# Mutating an antibody Fv against ribosomal protein bS20

The target was bS20, a protein of the bacterial small ribosomal subunit: MAQHKQALKRHRQSLKRNARNQHYTSMLRTYVKRARAAIAENPATAGEVIRKATSIIDRVSAKGVIPARTASRKIGRLMKAHAKALAGS

The starting binder was an antibody Fv: VH: EVQLVESGGGLVQPGGSLRLSCAASGFTVSSYVMHWVRQAPGKGLEWVGALLRSDLTNYNSNLKSRFTISRDTSKNTVYLQMNSLRAEDTAVYYCARGNRKLGGLVLAYWGQGTLVTVSS VL: DIQMTQSPSSLSASVGDRVTITCRASESIGIFRSWYQQKPGKAPKLLIYNTDKLHSGVPSRFSGSGSGTDFTLTISSLQPEDFATYYCKQFLYGQSTFGQGTKVEIK

In silico complex, binder last:
């Protein structure tokens, strides 16, 4: 009886963790897509959208959903994309 | 030889307008990101804004509504239009050329500056 | 807005001294950090770009480094021509920001 109850509790906790991770991953993808679209539309005014995206990436990383090195790489790529668009290449 | 020569500075009353020029030689202004940087007397450097190769502009967010950067390619010249001038806009104004790579953010070439004084 | 704080604001040093100037940004950032030298009555001169790259013609006694929100300029052995004001610069989120400057004076 006690082993069965513990197994059910662990299963429920795993489902909650997976749903939370999917939520944060989906949110991260949305904000990165918005930032890249803002860069393509007008790089001179994209700064606030990019700052919001980097804040979300950092928050998702702080929740443990993605590794810190993955967050740094995603932020770095946004910064490089923005700078390239601002040069007008 | 790359050269940048600013002109058009002078004395102007608060609320007035002034257009600065940056005449370039040794390169074509439309091929580089061109910057304006200012320095109040006895103070540090402050970035004003940039004109991108695409003719889009990028401004210091605190100055955007009052300043406009443009160019005239036929004269190889960049302009800074300053409106609604305040005493705090008193500064030497420099133009600078950005590098060709990533962002155009490295300012290796500067003019000698032109002084703008905003005073009653 | 991104804030840039240089320290120290001024320093006195002798020829031959090792000098380190630190710039701290209000946000952790990437690769677009540079250092400029300015003498009275003159336009600024580029020393270091992309945090640690020496601009052409700049003496090897100048070097740059960065970690997190901090980045530094080091002069390994100060020379008479190095007495000047030094500015850091950063680009982030579409904004270029200079530090307030560090005046290096002869002692």
């Amino acid at each position: 009886m006690a082993q069965h109850k513990q197994a059910l509790k662990r299963h429920r906790q795993s489902l909650k963790r997976n749903a939370r991770n999917q939520h944060y991953t989906s949110m991260l993808r949305t904000y990165v897509k918005r930032a890249r679209a803002a860069i393509a539309e007008n790089p001179a005014t994209a700064g606030e959208v990019i700052r919001k995206a980097t804040s979300i990436i950092d928050r998702v990383s702080a929740k443990g959903v993605i590794p810190a090195r993955t967050a740094s790489r995603k932020i770095g790529r946004l910064m490089k994309a923005h700078a390239k668009a601002l040069a007008g290449s | 030889e790359v050269q940048l020569v600013e002109s058009g500075g002078g004395l102007v009353q608060p609320g007035g307008s002034l257009r600065l020029s940056c005449a370039a030689s040794g390169f074509t202004v439309s091929s580089y990101v061109m910057h304006w940087v200012r320095q109040a007397p006895g103070k540090g450097l402050e970035w004003v804004g940039a004109l991108l190769r695409s003719d889009l502009t990028n401004y210091n967010s605190n100055l955007k509504s009052r300043f406009t950067i443009s160019r005239d390619t036929s004269k190889n010249t960049v302009y800074l239009q300053m409106n609604s001038l305040r005493a705090e806009d008193t500064a030497v104004y420099y133009c600078a050329r950005g590098n060709r790579k990533l962002g155009g953010l490295v300012l290796a070439y500067w003019g000698q500056g032109t002084l703008v004084t905003v005073s009653s | 807005d991104i804030q840039m704080t240089q320290s120290p604001s001024s320093l006195s040093a002798s020829v031959g001294d090792r000098v380190t100037i630190t710039c701290r940004a209000s946000e952790s950032i990437g690769i677009f950090r540079s250092w400029y030298q300015q003498k009275p009555g003159k336009a600024p001169k580029l020393l270091i770009y992309n945090t640690d790259k020496l601009h052409s013609g700049v003496p090897s006694r100048f070097s740059g480094s960065g970690s997190g929100t901090d980045f530094t300029l080091t002069i390994s052995s100060l020379q008479p021509e190095d007495f000047a004001t030094y500015y850091c610069k950063q680009f982030l989120y579409g904004q270029s920001t200079f530090g307030q400057g560090t005046k290096v004076e002869i002692k």

The site lay mostly on the target's helices, spanning Pro43 to Asp58 and Ile75 to Ala87, plus the loop residues Gly88 and Ser89. It mixed small, hydrophobic and charged side chains.

Binder residues are marked HC (heavy chain) or LC (light chain) and numbered sequentially along each chain; unmarked residues belong to the target. All structures, and every gain, loss or tie in binding, were computed rather than measured.

## 1. HC R100Y

The predicted effect of HC R100Y on binding, judged against the starting design, was an improvement. The starting Fv had no reliable placement on the target, whereas this mutant settled into one and became the running best. The new CDR-H3 tyrosine made no consistent target contact, so its contacts did not explain the gain.

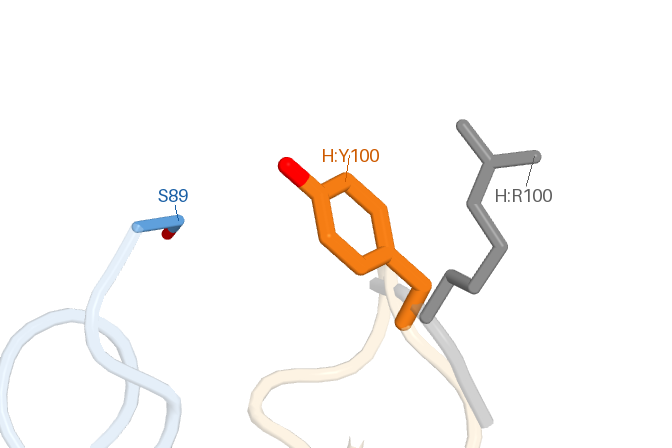
HC R100Y is shown near Ser89, with the old side chain gray, the new one orange and the target blue. Only one of the repeated predictions is pictured each time, with dashes for its possible hydrogen bonds; the description keeps to bonds found in a majority of the models.

## 2. HC L52W, HC R53A and LC G30Y

Introduced together, HC L52W, HC R53A and LC G30Y were a setback for predicted binding. In CDR-H2, HC Leu52 had rested on Leu86, while HC Arg53 had hydrogen-bonded to the Ala87 backbone, which an alanine side chain cannot do. LC Gly30 had made no lasting contact. The mutant could not be placed reliably and was dropped.

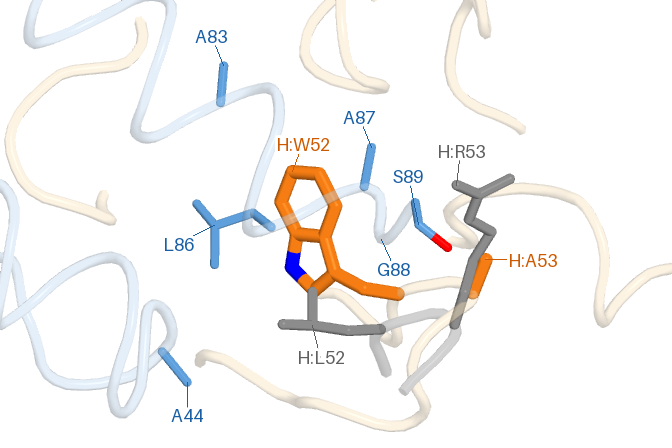
HC L52W and HC R53A are shown with Ala44, Leu86 and Ala87.

## 3. HC R53A, HC L56G and HC L105I

HC R53A, HC L56G and HC L105I were predicted to make a far looser binder than the running best. Besides removing the arginine's hydrogen bond, they altered HC Leu105, which had lain against Ala83, and HC Leu56, which had grazed Asn42 through Ala44. No dependable pose emerged, and the set was discarded.

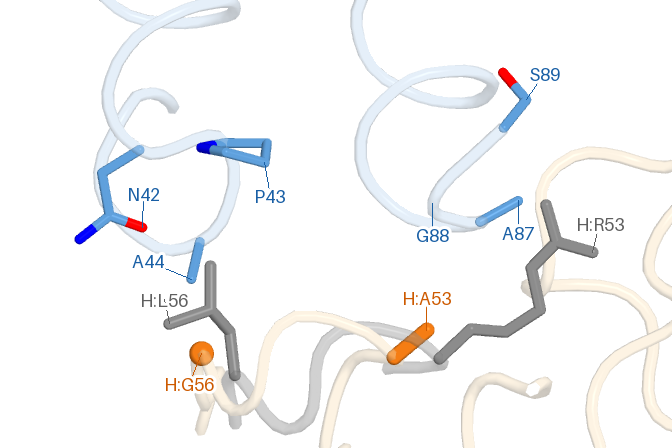
HC R53A and HC L56G appear with Asn42 through Ala44 and Ala87 through Ser89.

## 4. HC L52W and HC L102D

The HC L52W and HC L102D mutations severely compromised predicted affinity. HC Leu102 had made no regular contact, so crowding by the larger tryptophan near Leu86 was one possible cause in this background. Without a trustworthy pose, that remained a guess. Neither mutation was kept.

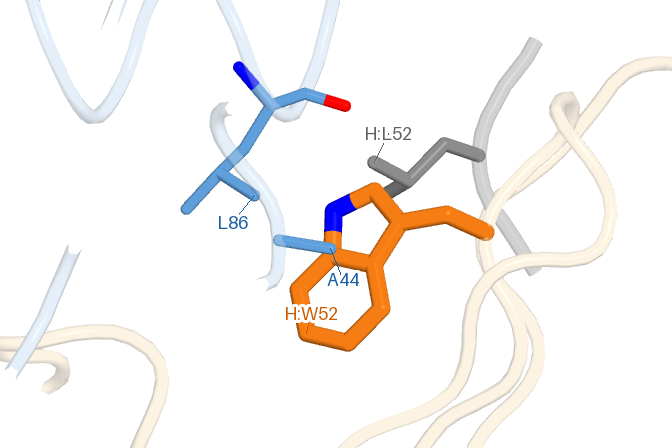
HC L52W is drawn beside Ala44 and Leu86.

## 5. HC L52H, HC L56F and HC G104P

Next to the running best, the mutant with HC L52H, HC L56F and HC G104P was predicted to bind far worse. A more polar histidine replaced the leucine against Leu86, and phenylalanine added bulk near Pro43. Proline may have constrained CDR-H3 where glycine had brushed Ala87. The pose became uncertain, and the running best stood.

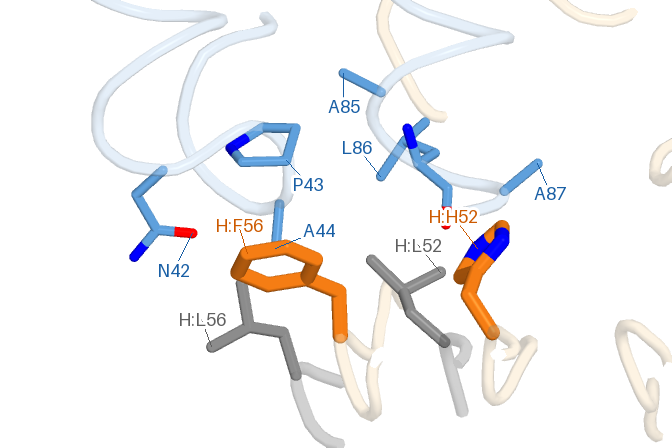
HC L56F and HC L52H appear with Pro43, Ala44 and Leu86.

## 6. HC G104D, HC L105V and LC Y93W

The binder bearing HC G104D, HC L105V and LC Y93W greatly underperformed the running best in the predictions. LC Tyr93, in CDR-L3, had nestled against Gly47, Ile50, Arg51 and Met79 and hydrogen-bonded to Thr54. Tryptophan is larger and lacks the hydroxyl, though the HC changes near Ala83 and Ala87 could also have mattered. The mutant had no clear pose and was set aside.

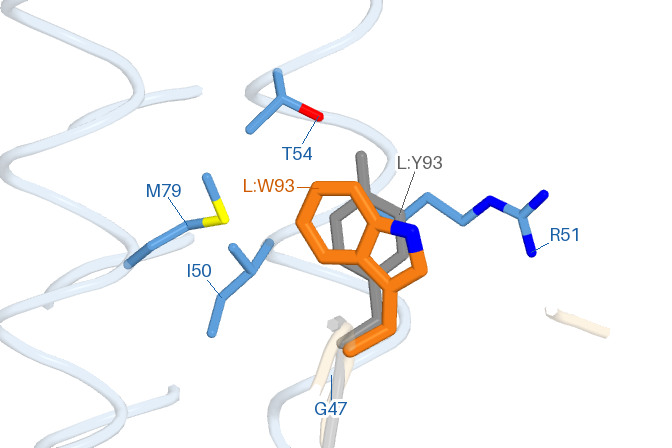
LC Y93W is shown among Gly47, Ile50, Arg51, Thr54 and Met79.

## 7. LC E27R and LC F91W

The computed effect of LC E27R and LC F91W on binding was a large reduction. LC Glu27 had formed a salt bridge with Arg51, so reversing its charge plausibly introduced repulsion. Tryptophan may also have fitted poorly where LC Phe91 had met Leu86. The complex was unresolved, and both were dropped.

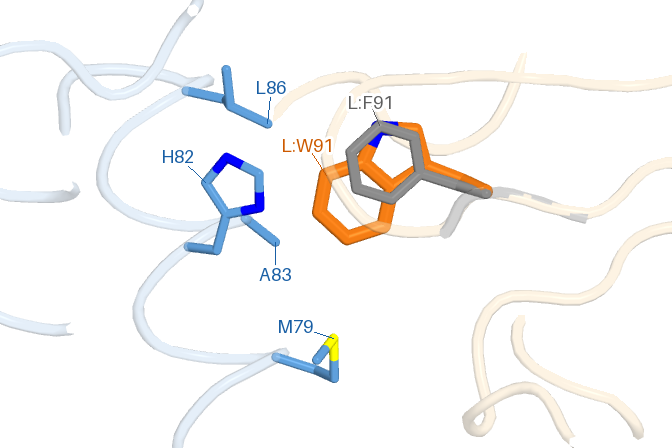
LC F91W, laid onto the earlier design's pose, appears with Met79, His82, Ala83 and Leu86.

## 8. HC T57I and HC N58K

Introduced into this binder, HC T57I and HC N58K were a major setback for modelled binding. Both original residues had only skimmed Ala44, which did little to explain why the mutant lacked a settled pose. The running best was unchanged.

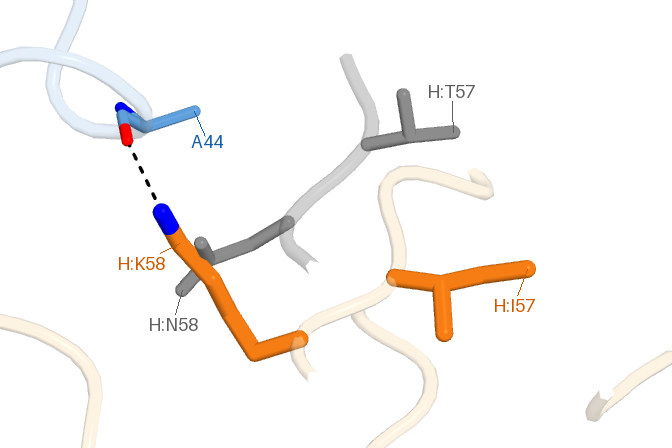
HC N58K and HC T57I are drawn with Ala44.

## 9. LC F32L, LC Y93A and LC G94S

LC F32L, LC Y93A and LC G94S were predicted to make the binder much looser. LC Phe32 had covered Met79, Lys80 and Ala83, and LC Gly94 had just reached His82. Losing two aromatic rings around Met79, along with the hydrogen bond to Thr54, probably contributed. The mutant found no convincing placement and was discarded.

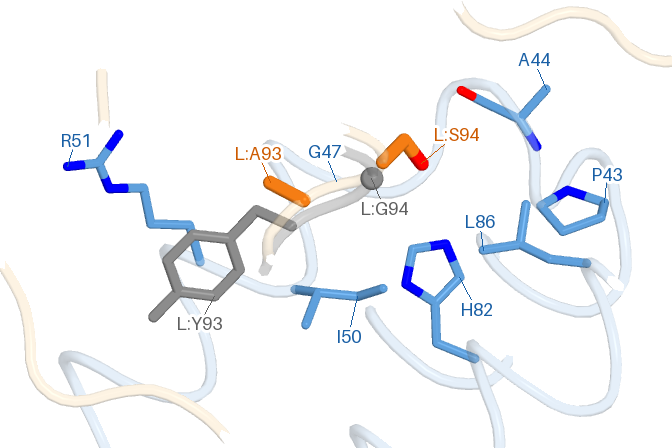
LC Y93A and LC G94S are overlaid on the earlier design's pose with Gly47, Ile50, Arg51 and His82.

## 10. HC R53H and LC E27D

The HC R53H and LC E27D mutations compromised computed affinity. Aspartate kept the negative charge but may have been too short to reach Arg51, while histidine may not have reproduced arginine's contacts with Ala87 through Ser89. No reliable pose was available to settle this, and neither was retained.

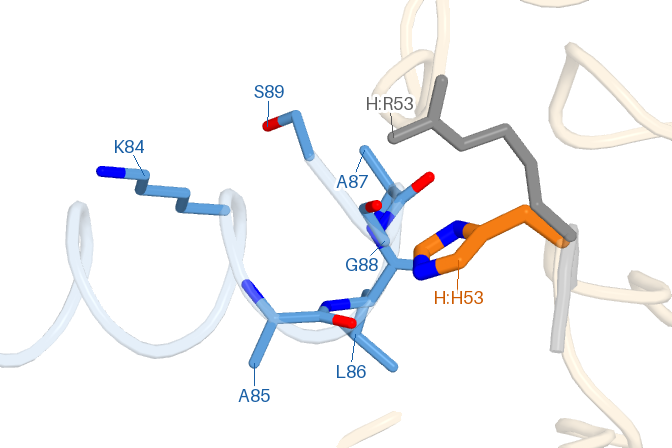
HC R53H is overlaid on the earlier design's pose beside Lys84 through Ser89.

## 11. HC L56H, HC G103M and LC Y93K

Next to the running best, the mutant with HC L56H, HC G103M and LC Y93K was modelled to bind far worse. Both HC positions had made only glancing contacts, and methionine added bulk near Ala83 and Ala87. Lysine replaced a well-packed ring with a positive charge near Arg51, presumably a poor exchange. This mutant also lacked a firm pose and was dropped.

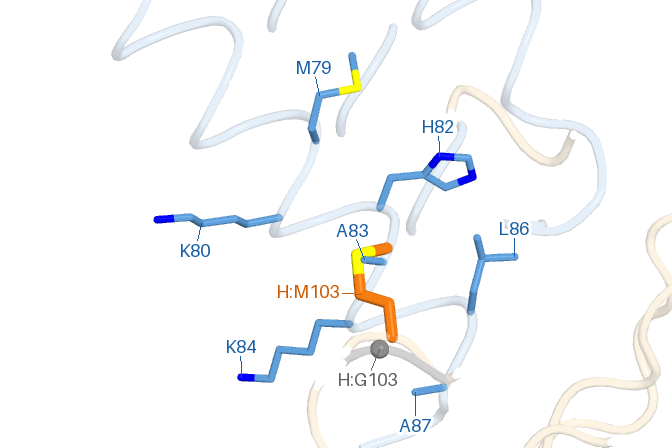
HC G103M, laid onto the earlier design's pose, appears with Lys80, Ala83, Lys84 and Ala87.

## 12. HC V33S, HC L52W and HC G104D

The binder bearing HC V33S, HC L52W and HC G104D far outperformed the running best in the predictions and replaced it. HC Trp52 touched both Leu86 and Ala87, where leucine had reached only Leu86. HC Ser33 and HC Asp104 lost their predecessors' contacts with Ala87. Elsewhere, HC Tyr100 gained packing against Ala83 and Lys84, and HC Asn58 hydrogen-bonded to the Ala44 backbone, while HC Arg53 released Ala87.

HC L52W had appeared in two losing mutants, both retaining HC Val33. The smaller serine may have made room for the tryptophan, although no mutant isolated that pairing.

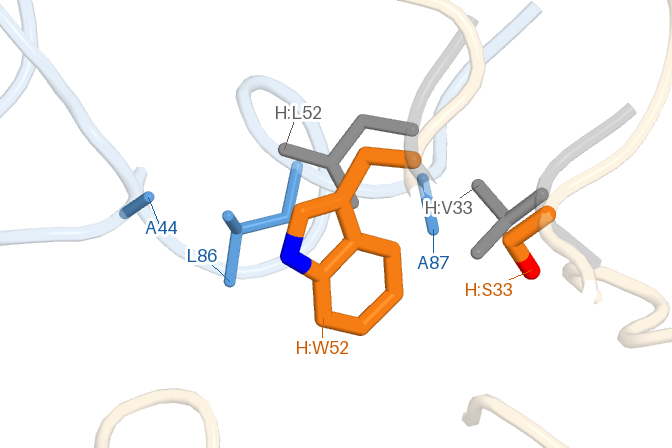
HC L52W and HC V33S are shown with Ala44, Leu86 and Ala87.

## 13. HC L56S, HC Y100L and LC Y93H

The predicted effect of HC L56S, HC Y100L and LC Y93H, judged against the new running best, was a large reduction in binding. HC Leu56 had leaned on Asn42 through Ala44, and HC Tyr100 had stretched across Ala83, Lys84, Ala87 and Gly88. Replacing that ring along with LC Tyr93 probably disrupted two patches at once. The pose was indeterminate, and the set was discarded.

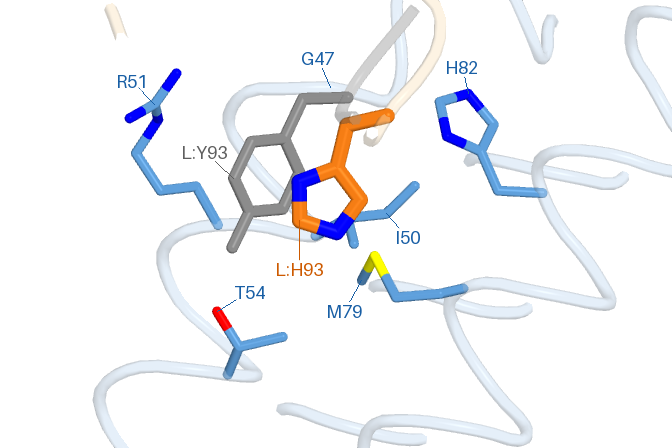
LC Y93H is overlaid on the earlier design's pose among Ile50, Arg51, Thr54 and Met79.

## 14. HC L102D and LC G30Y

Introduced together, HC L102D and LC G30Y improved predicted binding and were carried forward. Neither position had steadily engaged the target. Now LC Tyr30, in CDR-L1, lay against Thr54, Ile75 and Met79 and hydrogen-bonded to Asp58, while HC Asp102 lightly touched the oppositely charged Lys80. Each had earlier fared poorly alongside HC L52W with HC Val33 present, suggesting that those losses depended on context.

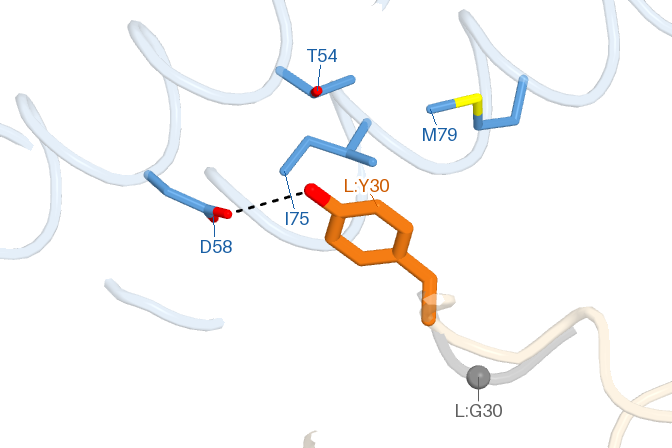
LC G30Y is drawn with Thr54, Asp58, Ile75 and Met79.

## 15. HC L56G, LC F32Y and LC R33L

HC L56G, LC F32Y and LC R33L were predicted to make a tighter binder, which became the running best. The mutated positions explained little: HC Gly56 only grazed Ala44, LC Tyr32 kept phenylalanine's contact with Met79, and LC Leu33, like the arginine before it, made no steady contact. However, HC Ser33 now met Ala87, HC Trp52 reached Ala44 as HC Asn58 lost its packing there, and HC Arg53 formed a backbone-to-backbone hydrogen bond with Leu86. The gain may have come from the loops reseating.

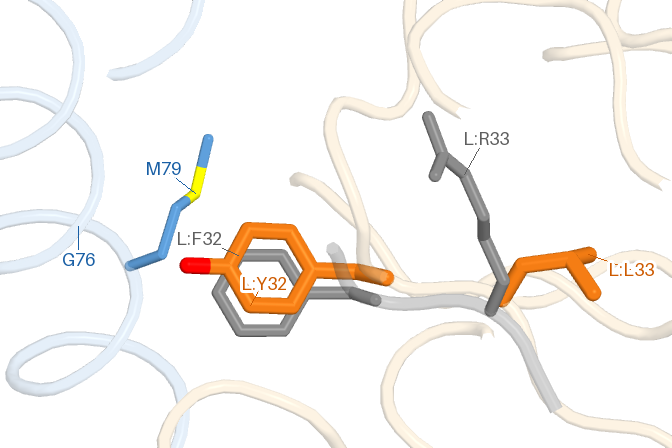
LC F32Y and LC R33L appear with Gly76 and Met79.

## 16. HC R53K, HC L105I and LC Y30R

The HC R53K, HC L105I and LC Y30R mutations left predicted affinity about the same. HC Lys53 kept arginine's contacts and added a hydrogen bond to the Gly88 backbone, and HC Ile105 extended leucine's packing from Ala87 to Ala83 and Leu86. LC Arg30 held Ile75 and Met79 but lost Thr54 and Asp58. LC Tyr93 also lost its hydrogen bond, and HC Ser33 its packing. Gains and losses apparently cancelled, and the running best stayed.

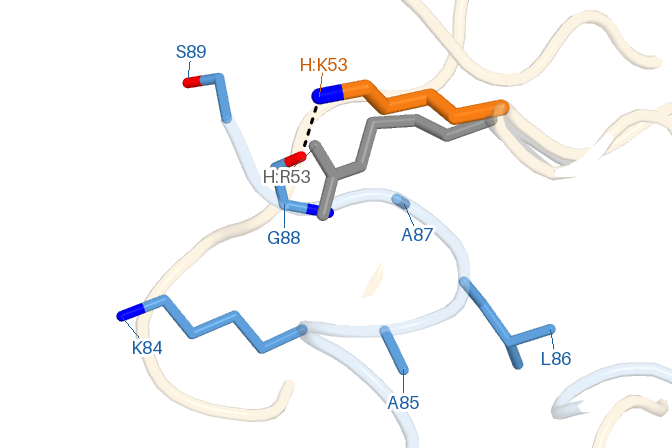
HC R53K is shown beside Lys84 through Ser89.

## The final design

Mutant 15 was the overall best, with a confidently modelled interface and far better predicted binding than the start. It carried V33S, L52W, L56G, R100Y, L102D and G104D on HC, and G30Y, F32Y and R33L on LC.

Its sequence was: VH: EVQLVESGGGLVQPGGSLRLSCAASGFTVSSYSMHWVRQAPGKGLEWVGALWRSDGTNYNSNLKSRFTISRDTSKNTVYLQMNSLRAEDTAVYYCARGNYKDGDLVLAYWGQGTLVTVSS VL: DIQMTQSPSSLSASVGDRVTITCRASESIYIYLSWYQQKPGKAPKLLIYNTDKLHSGVPSRFSGSGSGTDFTLTISSLQPEDFATYYCKQFLYGQSTFGQGTKVEIK

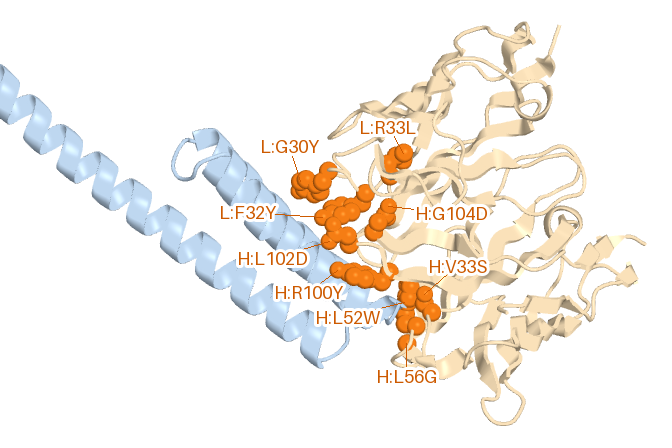
The final complex shows the target in pale blue and the binder in pale orange, with side chains that differ from the start as orange spheres.

## What this target wants from a binder

The predictions favored aromatic rings against the target's helices: LC Tyr30, LC Tyr32 and LC Tyr93 around Met79, HC Trp52 and LC Phe91 on Leu86, and HC Tyr100 across Lys80, Ala83 and Lys84. In the final model, tyrosines also supplied hydrogen bonds to Thr54 and Asp58, and acidic side chains formed salt bridges, LC Glu27 with Arg51 and HC Asp102 with Lys80. A long basic residue, arginine or lysine, appeared to suit HC position 53 beside the target's tail.

The predictions disfavored every mutant that replaced LC Tyr93 or LC Glu27, and those that combined HC Trp52 with HC Val33. These changes always came with others, so they are cautions rather than isolated effects. Several mutations from losing sets ended up in the best design, so the predictions also favored judging each side chain together with its neighbors.